Student: The target is 5-carboxymethyl-2-hydroxymuconate isomerase from Burkholderiaceae.

Target sequence: MPAAKLSATRTPARTAMPHIVIEATEPLARRLDFPALLRTIHQQLADSGSARLTDLKSRVHIAGTFLAGDDAQAQFVVARLVLTNPRPAQMQRDMAATIHDVLRDAIAASTDAGVWWQCCVLVETLDRTLYQKTDSRAPG

Starting minibinder: SEAEARMMEEDMDNKLEQALEVKAEGDEEEAEDLLEEIKEYAKWFTKKNPEYAPRMEAHLQYIVKRLQ

The two are predicted to dock like this:
């Protein structure tokens, strides 16, 4: 028998999101302080009440190969906000706008005039019954 | 706005229908989880729209009654 202390405490998975996945073109990403940006995004989402701080998980992937249209010099950031459904559409739009505005402002502040860049946020939903999560802090 | 409040009530009602369905199937724990989500949505909306707090509370009371 595994010791009871080693058994995962079941947390209702249906309240345990969001996930945020950011993909950024490498030249643009070098100019951005993603650790600070992620902290800002998490804090703003938590302050609005749209997510609990401890449920937020974010990661950044850097694209070494990228293209926007036919312009090899164009840069972009795409953020994917993954949520369980159903959430009110108003809440989804507000969360996406929060992420978008933080990233947009940072890109605008760090990018030279004349660079074509785009900041995109999309929302994806997951059937809540298909989400599994274990949290090692649940006993403590 | 009034339109946003109506949309929030519709979203809450849609989730109520899901809660009623799972309750009828005997899954009380899932019904309770869905009710807590409804409460979180109303709290979120009220924080952003404090003038609608009485309306949201009234709608929550209706939902709680429906789930009894």
């Amino acid at each position: 028998m595994p010791a009871a202390k080693l058994s995962a405490t079941r947390t209702p998975a249906r309240t345990a999101m969001p996930h945020i996945v950011i993909e950024a073109t490498e030249p643009l990403a070098r100019r951005l302080d993603f650790p600070a940006l992620l902290r800002t995004i998490h804090q703003q989402l938590a302050d609005s009440g749209s997510a609990r701080l401890t449920d937020l998980k974010s990661r950044v992937h850097i694209a070494g190969t990228f293209l926007a249209g036919d312009d090899a010099q164009a840069q972009f950031v795409v953020a994917r906000l993954v949520l369980t459904n159903p959430r009110p559409a108003q809440m989804q739009r507000d969360m996406a706008a929060t992420i978008h505005d933080v990233l947009r402002d940072a890109i605008a502040a760090s990018t030279d005039a004349g660079v074509w860049w785009q900041c995109c946020v999309l929302v994806e939903t997951l059937d809540r019954t298909l989400y599994q999560k274990t949290d090692s802090r649940a006993p403590g | 706005s009034e339109a946003e409040a109506r949309m929030m009530e519709e979203d809450m009602d849609n989730k109520l229908e899901q809660a009623l369905e799972v309750k009828a199937e005997g899954d009380e724990e899932e019904a309770e989880d869905l009710l807590e989500e409804i409460k979180e949505y109303a709290k979120w909306f009220t924080k952003k729209n404090p003038e609608y707090a009485p309306r949201m509370e009234a709608h929550l009371q209706y939902i709680v009654k429906r789930l009894q």

All structures and binding outcomes here are computed predictions, untested by experiment.

In the binder's second helix, Y41 rests against target R87 and P88, and W44 against target S50, Q90, M91 and D94. What would you anticipate from Y41Q with W44Y?

Tutor: A large predicted decline, with no reliable placement on the target. Shrinking both aromatics probably removes important packing.

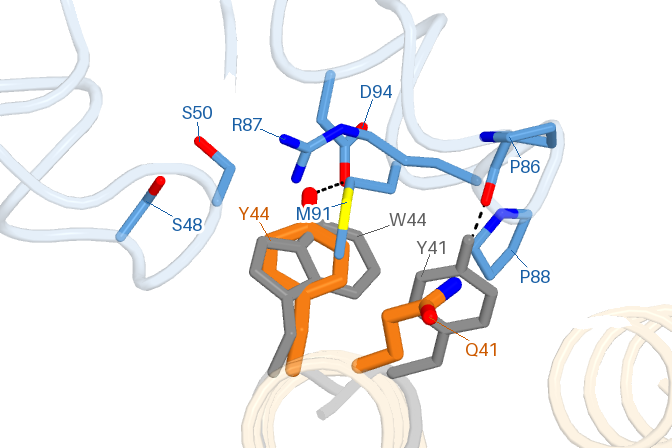
W44Y and Y41Q, with old side chains gray, new ones orange, and target residues including P88 and M91 blue. Dashes in these pictures mark polar contacts in a single prediction; the text counts only contacts that most of the models share.

Student: Binder E29, in helix 2, forms a salt bridge with target R10. Should E29D bind worse than the running best?

Tutor: No, it is predicted to bind about the same. The shorter aspartate makes no lasting contact, suggesting that bridge is dispensable. The starting design stays.

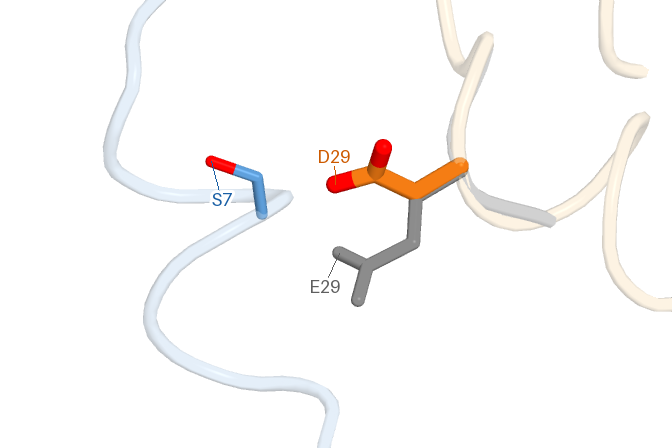
E29D near target S7, with the old binder laid onto the new pose.

Student: Rate Y41W, which replaces the tyrosine lying on target R87 and P88.

Tutor: Most likely beneficial, and it becomes the running best. W41 meets target P88 and M91, although binder E37 loses its bridge to target R128. The larger ring plausibly covers this nonpolar patch better.

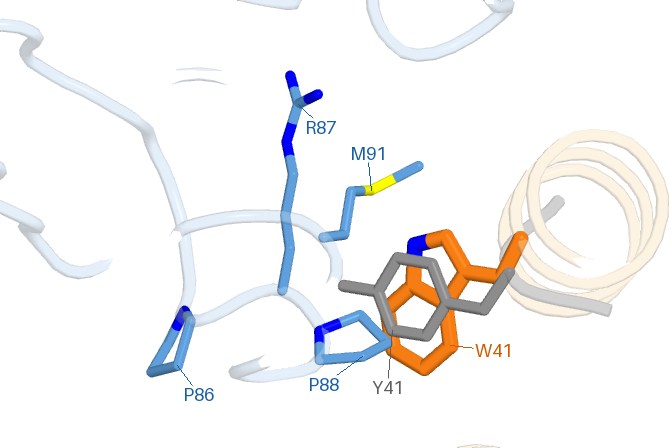
Y41W beside target P86, R87, P88 and M91.

Student: In helix 2, binder L34 grazes target R128, while K43 has no stable partner. Does L34M with K43G at least match the running best?

Tutor: Yes, it is predicted to surpass it, so both edits stay. M34 still only grazes the arginine and G43 has no partner either, so the contacts don't explain the gain.

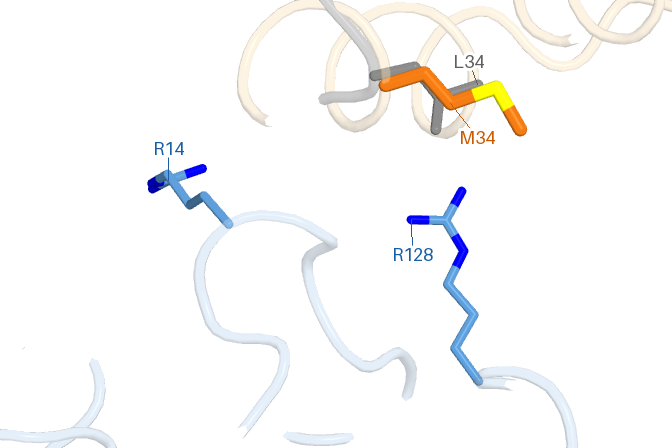
L34M near target R14 and R128.

Student: Binder E29 pairs with target R10. W44 covers target S48 through S50, Q90 and M91, and hydrogen-bonds to D94. True or false: E29D with W44Y would boost affinity.

Tutor: False; predicted affinity drops. D29 trades the salt bridge for a backbone hydrogen bond. Y44 keeps the bond to target D94 but loses S48 and Q90. Since E29D alone is neutral in the starting design, the smaller ring is the likelier cause.

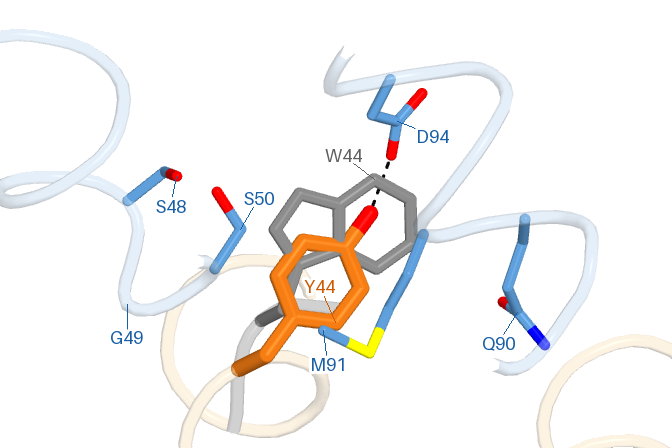
W44Y among target S48, Q90, M91 and D94.

Student: In helix 2, binder E30 pairs with target R10 and R128, D33 contacts target R10 and P12, and W44 covers its patch. Does the E30D, D33Y, W44D mutant outperform the running best?

Tutor: No, it is predicted to do far worse, with no dependable bound arrangement. Replacing tryptophan with an acid beside target D94 looks costly, though the other edits may contribute.

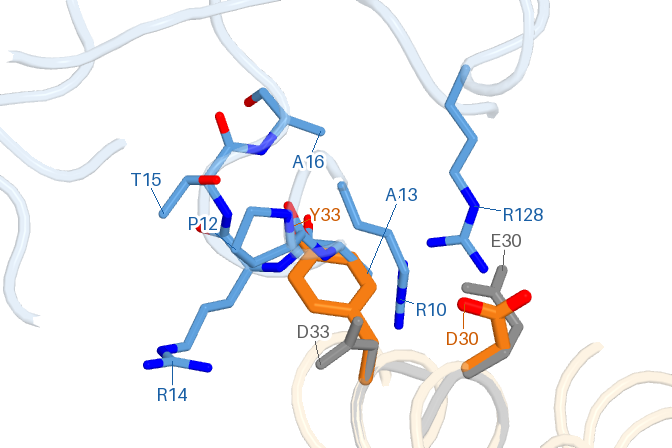
D33Y and E30D laid onto the earlier pose, near target R10, P12 and R128.

Student: Binder W41 lies on target R87, P88 and M91, and W44 shares that methionine. What would you expect from W41Q with W44K?

Tutor: A steep predicted decline, with the binder's position uncertain. Flexible polar chains probably cannot replace two broad rings.

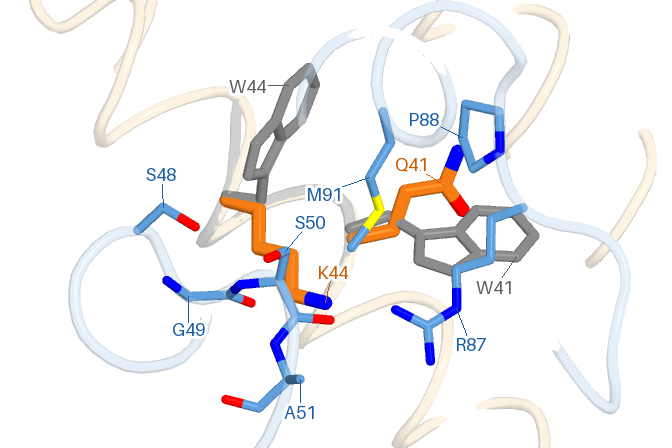
W44K and W41Q laid onto the earlier pose, near target S50, P88 and M91.

Student: Binder D33 bridges to target R10 and touches P12. Should D33I bind worse?

Tutor: No, about the same in the prediction, and it isn't kept. I33 leans on target R128, so new packing may offset the lost bridge.

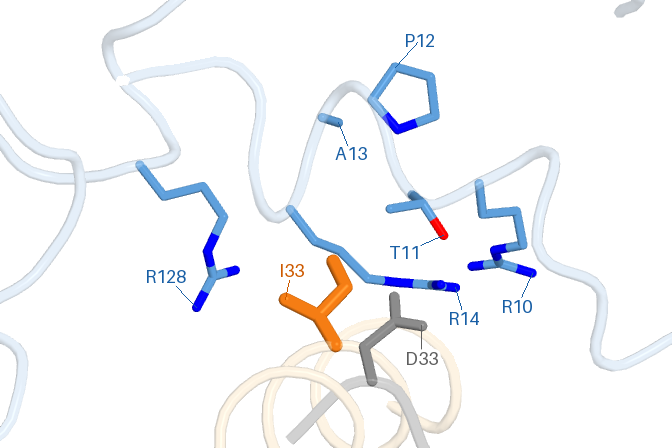
D33I near target R10, P12 and R128.

Student: Binder M34 skims target R128, and W41 covers target R87, P88 and M91. Rate M34L with W41Q.

Tutor: Very harmful, most likely. L34 touches the arginine and Q41 still reaches target P88 and M91, but glutamine offers much less nonpolar surface. That probably matters most, though neither edit is isolated.

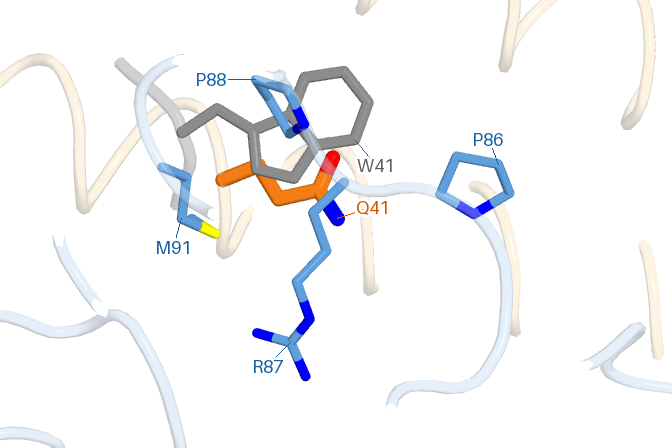
W41Q beside target R87, P88 and M91.

Student: Binder K15, in helix 1, sits near the similarly charged target R128. In helix 2, D33 contacts target R10 and P12, while E40 touches target R14 and pairs with R52. Does the K15H, D33I, E40Q mutant at least equal the running best?

Tutor: Yes, it is expected to surpass it, and takes its place. H15 meets target P86, and I33 meets target P12, T15 and R128. Q40 touches target M91 and hydrogen-bonds to the S50 backbone, while binder W41 gains a bond to the target's P86 backbone. Reduced repulsion and new backbone bonds may both help.

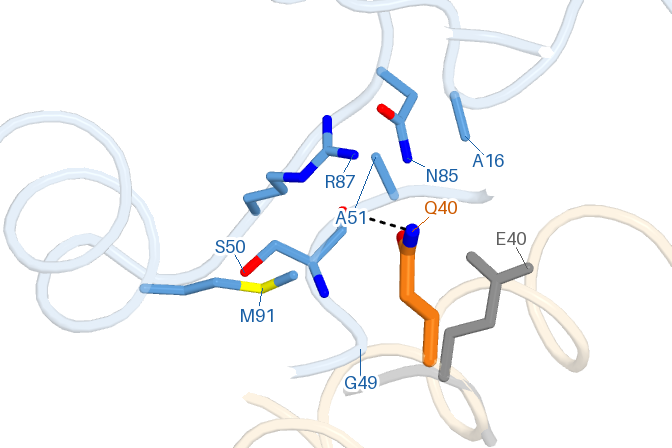
E40Q near target G49, S50 and M91.

Student: Binder M34 brushes target R128, Q40 holds target S50 and M91, and K47, further along helix 2, touches target S48. True or false: M34D, Q40E and K47S together would raise affinity.

Tutor: False; modelled affinity falls. D34 gains a bridge to target R128 and S47 bonds to the target's S48 backbone, but E40 only skims target A16 and G49. Losing the glutamine's hydrogen-bond donor may outweigh those gains.

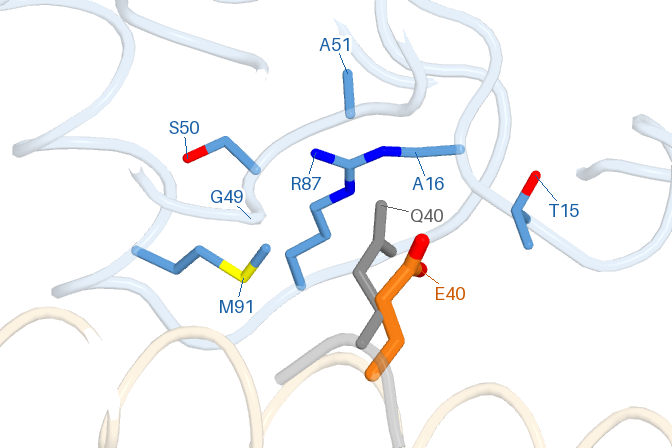
Q40E near target A16, G49, S50 and M91.

Student: Binder I33 touches target P12, T15 and R128, and W44 touches target S48, Q90, M91 and D94. One turn along, binder K48 pairs with that aspartate. Does the I33E, W44Y, K48N mutant outperform the running best?

Tutor: No, it is predicted to underperform badly. E33 bridges to target R10 and R128, but Y44 again loses target S48 and Q90, and N48 swaps its salt bridge for a bond to the target's S48 backbone. The new charge pairs apparently cannot compensate.

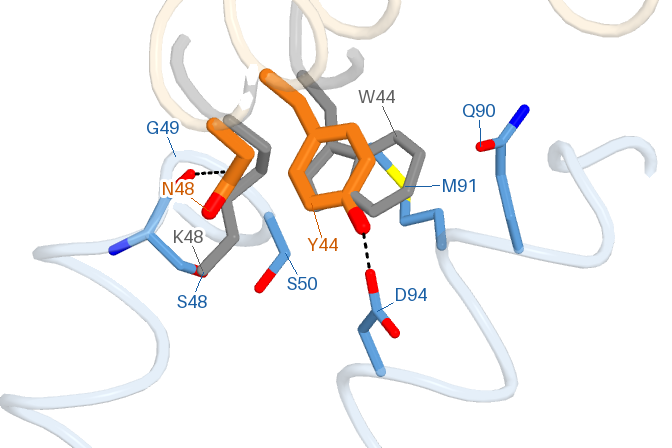
W44Y and K48N near target S48, Q90 and D94.

Student: In helix 1, binder M7 grazes target Q90, and M8 touches target P88 and Q90. Binder E30 pairs with target R128. What do you anticipate from M7Q, M8L and E30L?

Tutor: A predicted improvement, and all three carry forward. Q7 still grazes target Q90, L8 keeps target P88, and L30 lies against target R128. Leucine may suit the arginine's hydrocarbon stem, but the contacts give no clear explanation.

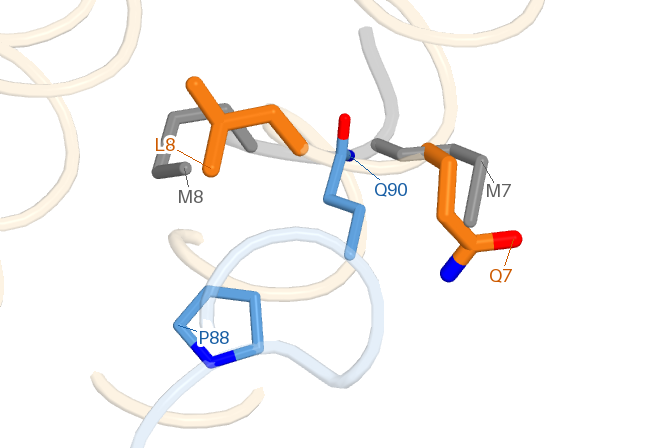
M8L and M7Q beside target P88 and Q90.

Student: In helix 1, binder Q7 skims target Q90, H15 touches target P86, and E17 has no regular partner. Should the Q7D, H15K, E17R mutant bind worse?

Tutor: Yes, it is predicted to. D7 and R17 add no contacts, while K15 returns a positive charge near target R128. Binder W41 gains target M91 but loses P86, including the backbone bond. Repulsion and that loss are plausible causes.

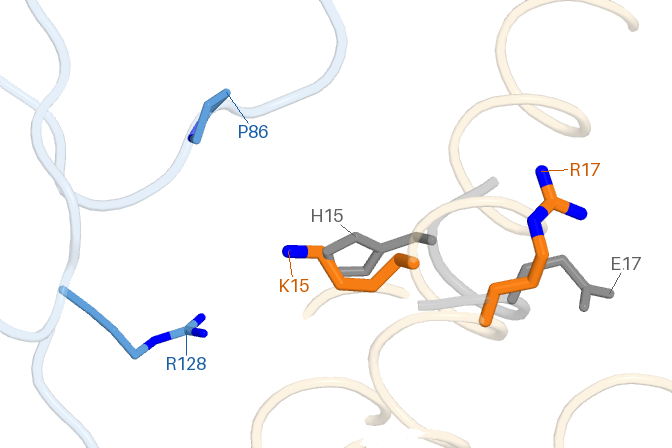
H15K and E17R with target P86 and R128.

Student: Binder W41 spans target P86 through P88, while W44 and K48 both engage target D94. Rate W41N, W44Y and K48N together.

Tutor: Severely harmful, most likely. No trustworthy complex emerges, presumably because both tryptophans and a salt bridge disappear at once.

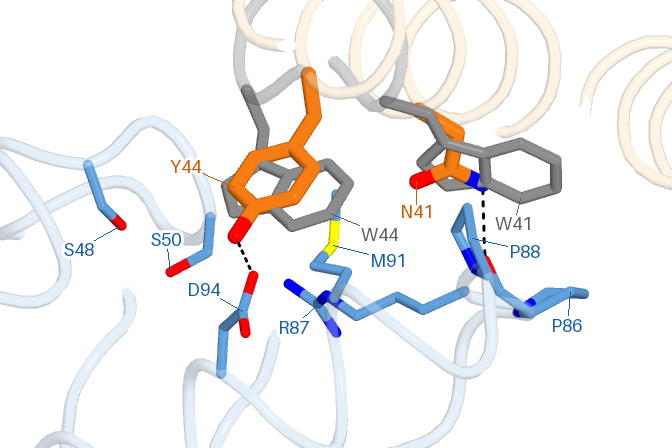
W44Y and W41N near target P86, P88, M91 and D94.

Student: With binder W41 on that same target loop and K48 paired with target D94, does W41A with K48R keep up with the running best?

Tutor: No, it is predicted to fall far short. R48 preserves the bridge, whereas A41 reaches only target P88, pointing to the missing ring as the likely cause.

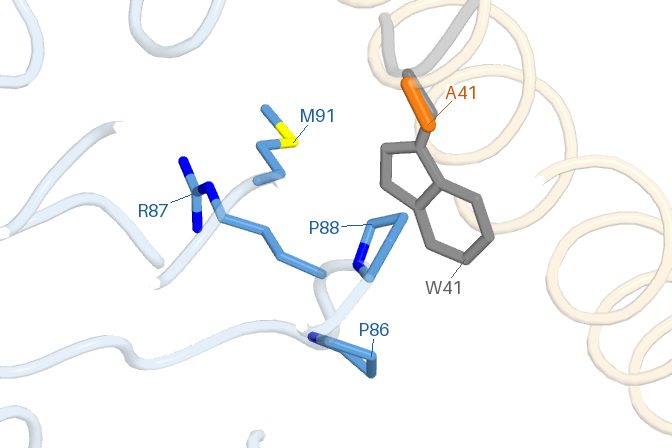
W41A beside target P86, R87, P88 and M91.

Student: Which design is best overall?

Tutor: The one carrying M7Q, M8L, K15H, E30L, D33I, L34M, E40Q, Y41W and K43G. It has a confidently modelled interface and is predicted to bind far better than the start.

Final sequence: SEAEARQLEEDMDNHLEQALEVKAEGDEELAEIMLEEIKQWAGWFTKKNPEYAPRMEAHLQYIVKRLQ

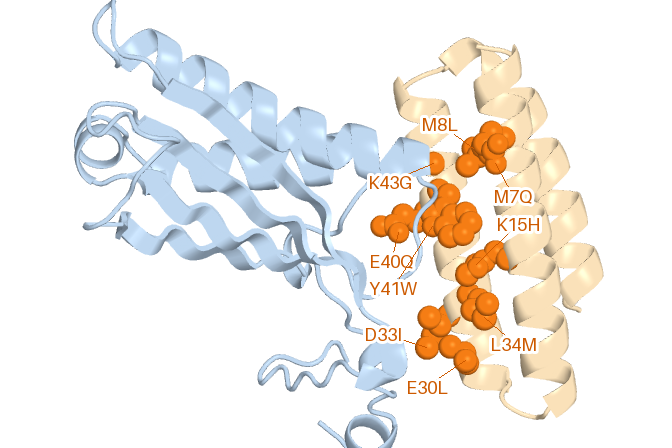
The final complex, with the target pale blue, the binder pale orange and changed side chains as orange spheres.

Student: What does this target want from a binder?

Tutor: The predictions favor tryptophans at binder positions 41 and 44, one on the target's P86 to P88 loop and the other against its helical Q90, M91 and D94. Each combines broad packing with a hydrogen bond.

Less certainly, since the evidence comes from combined edits, they favor glutamine at 40 for the target's S50 backbone, a positive residue at 48 for target D94, histidine at 15 for target P86, and nonpolar side chains at 8, 30 and 33.

They argue against shrinking either tryptophan, and probably against lysine at 15 or glutamate at 40. Extra salt bridges to the target's arginines do not appear to repay losses around the tryptophans.